# Fitting a nanobody to 7,8-dihydroneopterin aldolase

A tyrosine in a surface loop, followed by two glutamines, is the landmark of this site on 7,8-dihydroneopterin aldolase, a bacterial enzyme of folate synthesis. The binder is a nanobody of 126 residues. Every structure and outcome here comes from computer prediction, and none has been measured.

Target sequence: MLEYTIILTNLSLNMEIGVYQQEHGVKQEVLVSVKAKVQLPNPHIEDNIDNVLNYATIKNQIEAIAAKGHIHLVESFADMILSKCMEDKRIKEMRVRVEKTEIFDNAEKVGVEFKRRQA

Starting nanobody: QVQLQESGGGLVQAGGSLRLSCAASGNTFSINTMGWYRQAPGKERELVASIFRSGRTKYADSVKGRFTISRDNAKNTVYLQMNSLKPEDTAVYYCAAYVLGSGPPKSIDLLFRPYWGQGTQVTVSS

Residues are numbered sequentially along each chain, not by an antibody scheme. At the start, the nanobody's CDR3 loop lies against that tyrosine, Y20, and reaches the target's hydrophobic V74, I103, F104 and V110. CDR2 meets the acidic target residues E102 and D105, while the framework rests on target V26. Each design is compared with its parent, the best design so far, and every substitution is in the nanobody.

## CDR3 between target Y20 and V74

Problem: Design 1 makes R53I/I108L/F112Y/P114N, one substitution in CDR2 and three in CDR3. How does it compare with the start?

Solution: It scores far below, and the model cannot place it reliably. In the parent, I108 rests on target V74, V110 and G111, F112 on target I103 and F104, and P114 on target Y20, Q22 and E23. Binder R53 only grazes target D105. Altered branching at 108 or an added hydroxyl at 112 could upset a close hydrophobic fit, but the four effects cannot be separated.

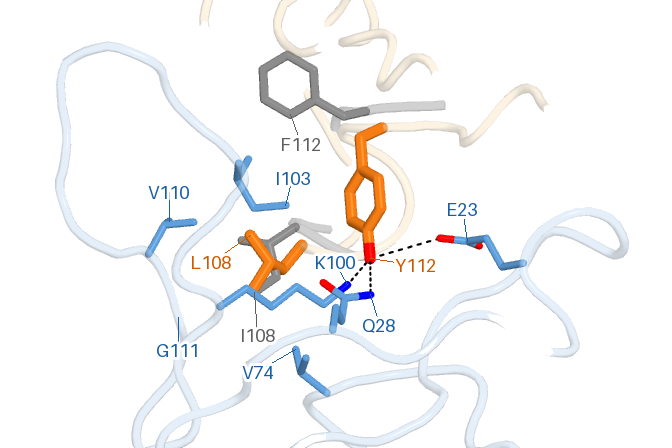
Binder substitutions F112Y and I108L near target V74, I103, V110 and G111, with old side chains in gray, new ones in orange and target residues in blue. Dashes in these pictures mark polar contacts in a single prediction; the text goes by what most predictions agree on, which may be fewer bonds.

Problem: What happens when design 2 enlarges one CDR3 side chain and trims another, with I108Y/R113A?

Solution: Predicted binding is greatly reduced, and no dependable complex emerges. Tyrosine may be too bulky for the spot that I108 fills beside target V74 and V110, while alanine lacks the long chain that R113 lays against target Y20. Either could be responsible.

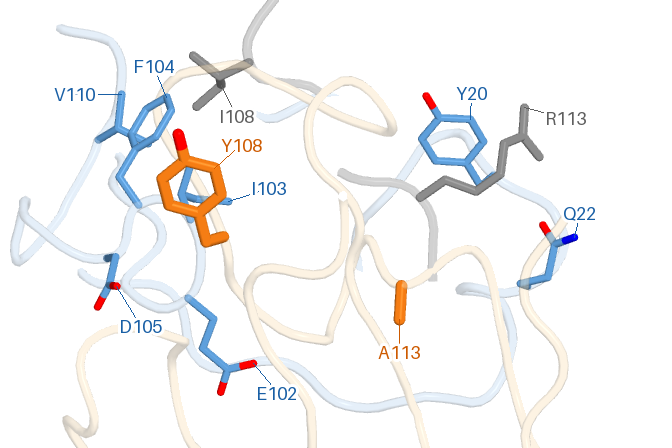
I108Y/R113A, with the variant laid onto the parent's pose, near target Y20, F104 and V110.

Problem: Design 3 changes only the arginine, as R113L. What does leucine do here?

Solution: It is predicted to diminish binding, and the nanobody's placement becomes uncertain. The parent's arginine lies against target Y20, where a long, positively charged side chain may suit the aromatic ring better than a shorter, branched one. The starting design remains the parent.

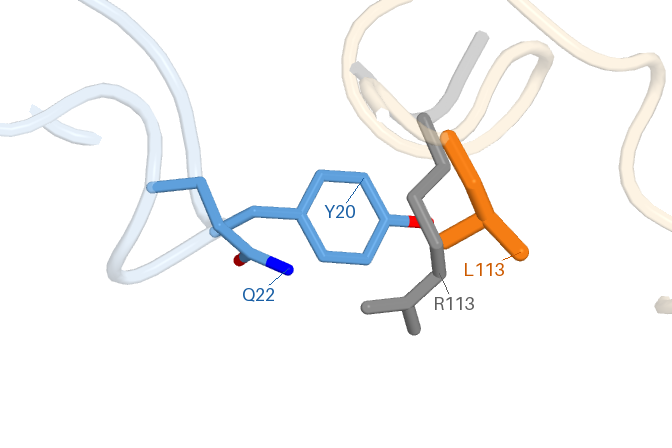
R113L beside target Y20 and Q22.

## CDR2 at target D105, CDR3 at target Q22

Problem: Design 4 alters both loops with F52L/S54R/L110Y/P114E. Where does it land?

Solution: Predicted binding is improved, and this becomes the parent. Whereas P114 only leaned on the target, E114 hydrogen-bonds to the backbone of target Q21 and Q22. These residues begin a helix, where exposed amide groups often welcome a carboxylate. Binder R54 keeps the backbone hydrogen bond to target D105 and trades serine's side-chain bond for packing along target D105 and N106.

The smaller L52 leaves target E102 but still meets F104 and D105. Binder Y110 stays on target V19, without leucine's backbone bond to Y20. The whole nanobody also shifts: its Y37 moves from target V26 to Q22, its G55 gains a backbone bond to target D105, and its E44 moves away from the like charge of target E16. This comparison cannot credit any one substitution.

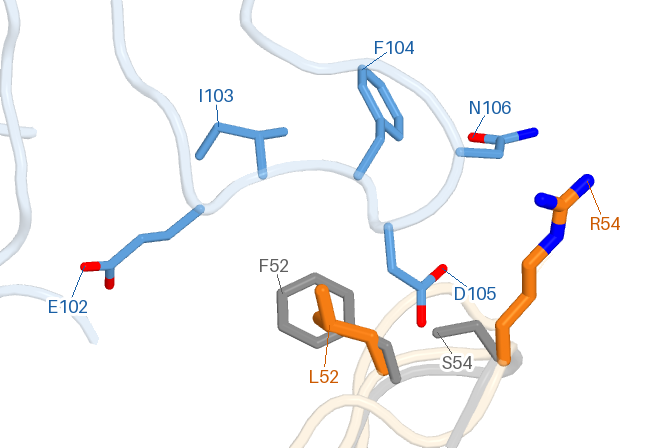
F52L and S54R, with the old binder laid onto the new pose, near target E102, F104, D105 and N106.

Problem: What follows from giving a CDR2 glycine a side chain, as G55V does in design 5?

Solution: The result is a much poorer predicted binder, with no trustworthy docking. The parent's G55 bonds to target D105 through its backbone. Glycine permits backbone angles that valine resists, so the substitution plausibly distorts this turn.

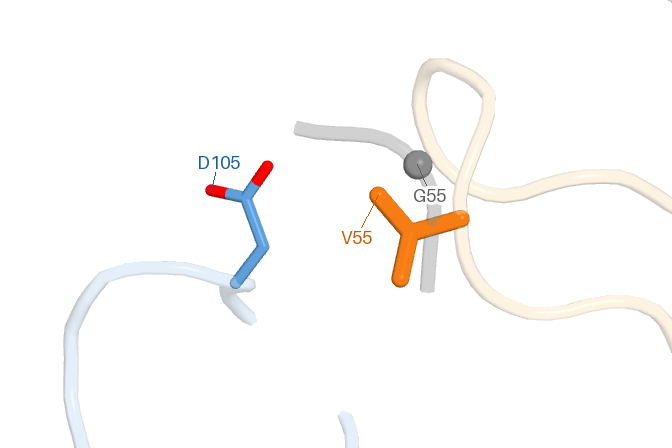
G55V next to target D105.

## CDR3 beside target L73 to E75

Problem: Design 6 carries I108V/D109N/Y110H/Y115S, all in CDR3. Does it score above or below its parent?

Solution: It scores far below. Binder N109 replaces a negative charge near target E75 with a hydrogen bond to it, which looks helpful, and H110 still meets target V19. However, the shorter V108 no longer reaches target V74, and S115 loses the backbone bond that Y115 made to target Q22. Binder R56 also loses a backbone bond to target D105. These losses may together outweigh the new bond.

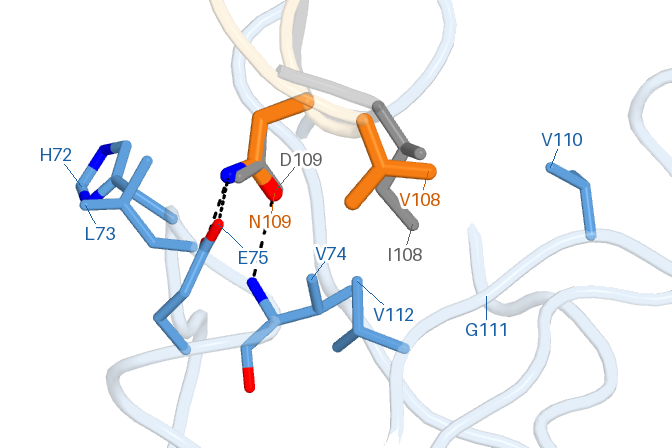
D109N and I108V among target L73, V74, E75 and V110.

## CDR1 and CDR3 around target Q22

Problem: How does design 7 fare with T33K/G101P, which puts a lysine in CDR1 and a proline in CDR3?

Solution: The pair is predicted to boost binding and is carried forward. The contacts do not explain why. Neither old residue touched the target steadily, P101 still does not, and K33 merely brushes target Q22. Binder N32 and L52 even lose contact with target F104. Proline might stiffen CDR3 in a useful shape, but that is conjecture.

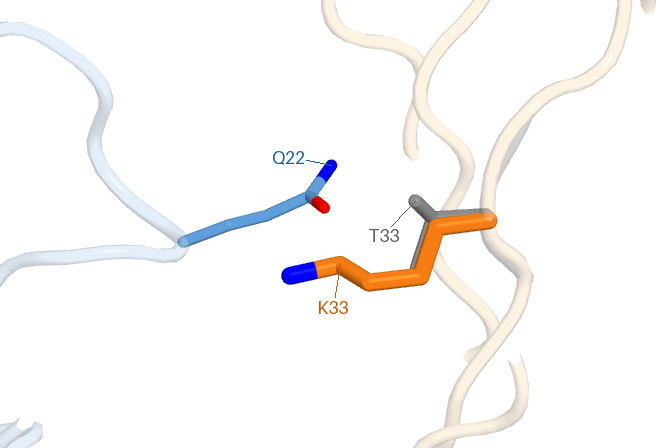
T33K near target Q22.

Problem: Design 8 puts a proline in CDR1 and a glutamine at the base of CDR3. What is the effect of N32P/A96Q?

Solution: Predicted binding falls sharply, and the model finds no convincing arrangement. Proline cannot donate the hydrogen bond that N32 makes to the backbone of target I103. Binder A96 sits against target Q22, where there may be no room for glutamine.

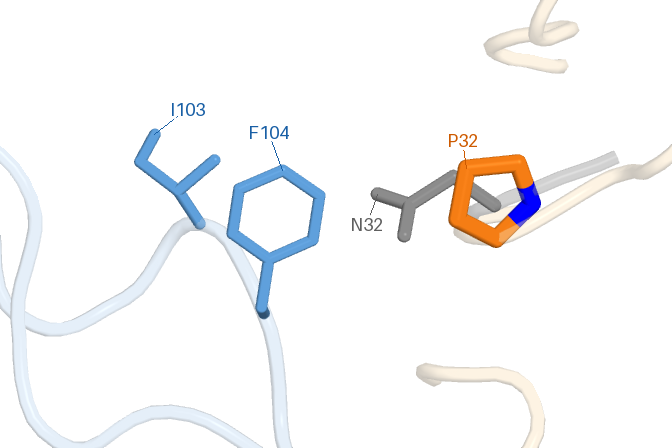
N32P, with the variant laid onto the parent's pose, beside target I103 and F104.

Problem: What if design 9 restores a starting residue with E114P?

Solution: It is a poorer predicted binder, so glutamate stays. Proline touches target Y20, Q22 and E23 but makes neither bond to the backbone of Q21 and Q22. Binder Y37 also loses its hold on target Q22, and a new salt bridge from binder K33 to target E102 does not make up the difference. This single substitution shows that E114 contributes in this parent, probably through its hydrogen bonds.

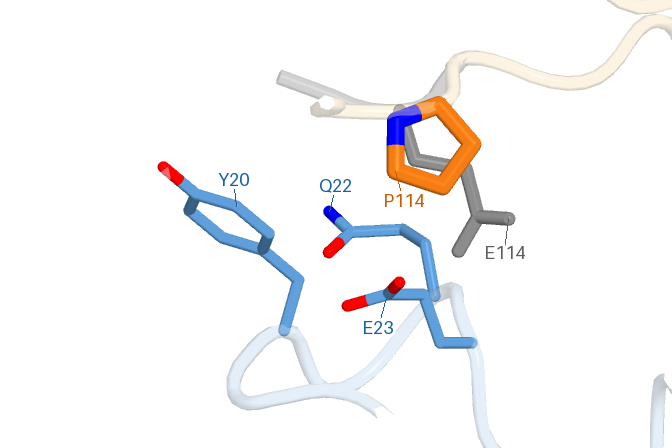
E114P, with the old binder laid onto the new pose, near target Y20, Q22 and E23.

## Along CDR3 and its neighboring loops

Problem: Design 10 exchanges an acid for an aromatic ring with D109F. How does predicted binding respond?

Solution: It is greatly reduced. Although D109 sits near the like charge of target E75, it lies on target L73 and hydrogen-bonds to the backbone of V74. Phenylalanine loses that bond and settles against target V74, K100 and V110 through V112, much of which binder I108 already covers. I108 loses contact with V74, suggesting that the two side chains compete for one patch.

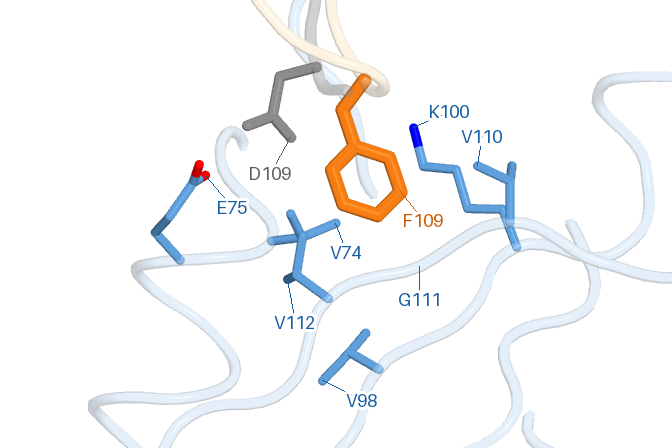
D109F among target V74, E75, K100, V110 and V112.

Problem: Design 11 removes one hydroxyl group with Y98F. What comes of it?

Solution: This is a better predicted binder and the new parent. Like the tyrosine, F98 lies against target Y20 and Q22, and binder L100 now reaches target F104. The hydroxyl made no hydrogen bond to the target, so removing it may make the ring easier to bury.

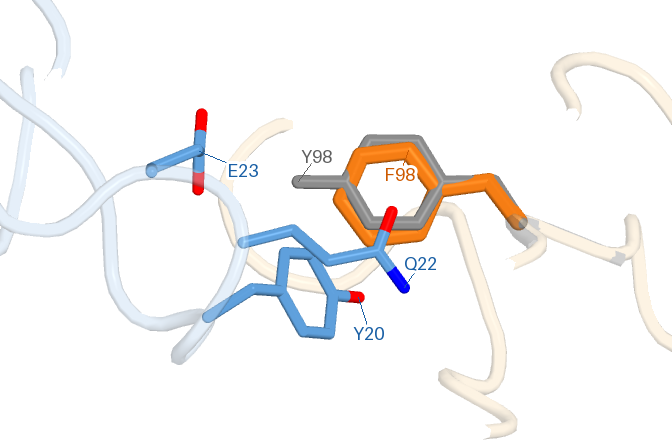
Y98F beside target Y20, Q22 and E23.

Problem: Where does F29S/R113K, changing CDR1 and CDR3, leave design 12?

Solution: Predicted binding is essentially unchanged, and the parent is kept. Neither position has a lasting target contact before or after. Binder R113 touched target Y20 in the starting design but no longer does so steadily, a reminder that a residue's role depends on the pose.

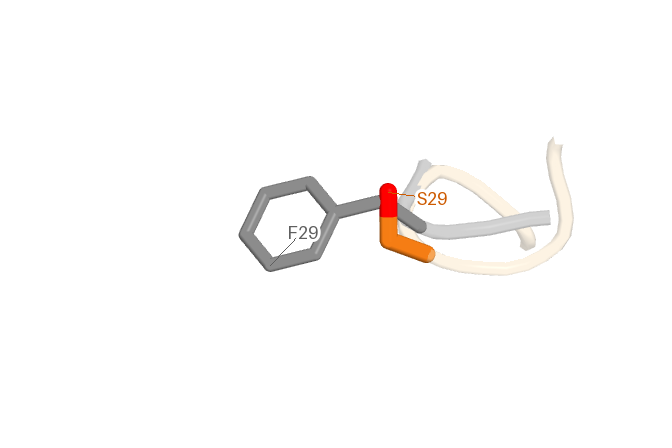
F29S, with no target residue close enough to be drawn.

Problem: Design 13 combines R54N/D109A/F112K/E114S across CDR2 and CDR3. How does it compare?

Solution: It scores far below the parent, and its position on the target is unresolved. Alanine cannot reproduce D109's bond to target V74, and serine may be too short for E114's bonds to target Q21 and Q22. Lysine puts a charge where F112 lies among target Y20, I103 and F104, while asparagine offers less reach than R54 along target D105 and N106. Any of these could contribute.

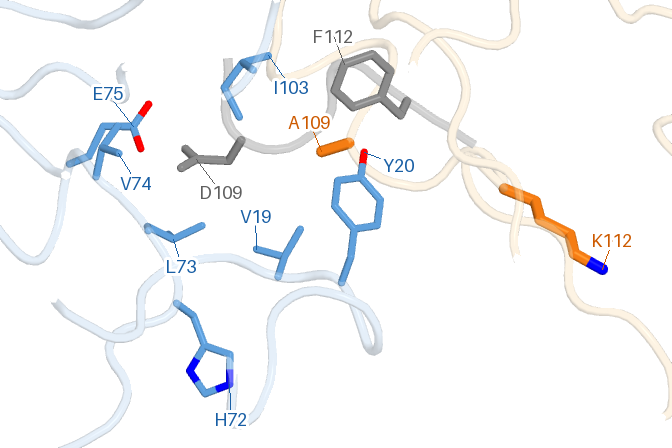
D109A and F112K, with the variant laid onto the parent's pose, near target Y20, L73, V74 and I103.

Problem: What happens when design 14 replaces two CDR3 rings with isoleucine, as F98I/Y110I?

Solution: The pair is predicted to diminish binding greatly. Binder I98 keeps target Q22 but loses Y20, and I110 leaves target V19 and only skims Y20. Binder I108 also loses target G111, and L111 loses target F104. Hydrophobic character alone seems insufficient here without suitable shape and reach.

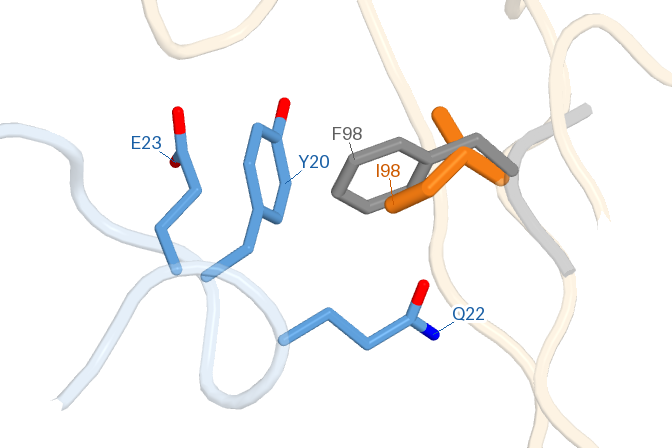
F98I near target Y20, Q22 and E23.

Problem: Design 15 makes R113K alone. What does exchanging one positive side chain for another do?

Solution: It scores about level with the parent, which is retained. Neither residue holds a contact with the target. Together with design 12, this suggests that F29S also has little effect.

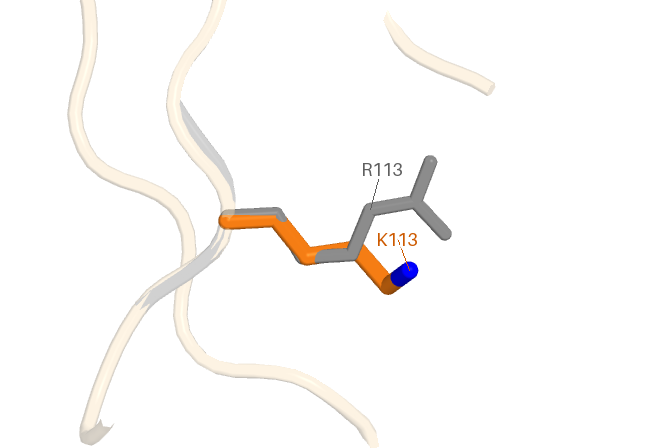
R113K, with no target residue near enough to appear.

## The whole interface

The best overall is design 11, which carries T33K/F52L/S54R/Y98F/G101P/L110Y/P114E. It scores far above the start, although confidence in its predicted interface is only moderate.

Final nanobody: QVQLQESGGGLVQAGGSLRLSCAASGNTFSINKMGWYRQAPGKERELVASILRRGRTKYADSVKGRFTISRDNAKNTVYLQMNSLKPEDTAVYYCAAFVLPSGPPKSIDYLFREYWGQGTQVTVSS

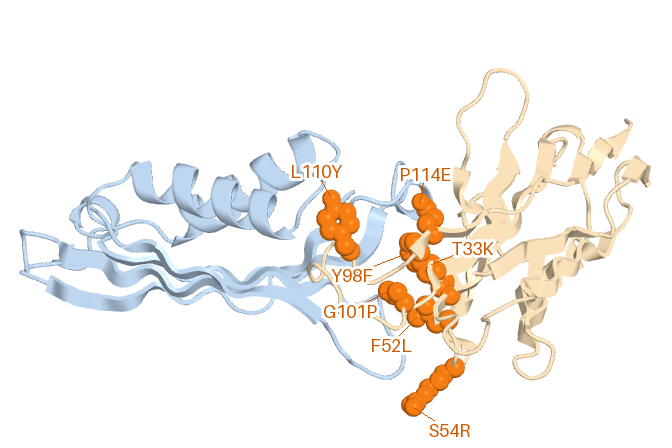
The final complex, with the target in pale blue, the binder in pale orange and side chains that differ from the start as orange spheres.

Around target Y20 to Q22, the predictions favor phenylalanine at binder position 98 and a glutamate at 114 that can bond to the backbone. Single substitutions support both choices. Beside target V74, they favor a small hydrogen-bonding residue at binder 109, with aspartate retained despite the nearby target E75. At target D105, they favor glycine at binder 55.

Evidence from combined substitutions is less direct. It points to keeping binder I108 on the patch around target V74 and V110, F112 against target Y20, I103 and F104, and Y110 on target V19. It also supports binder R54 along target D105 and N32 at the backbone of target I103.

The predictions argue against bulk at binder 55 or 109 and proline at 114. More tentatively, they discourage reshaping 108, enlarging 96, adding charge at 112, or replacing the rings at 98 and 110 with isoleucine.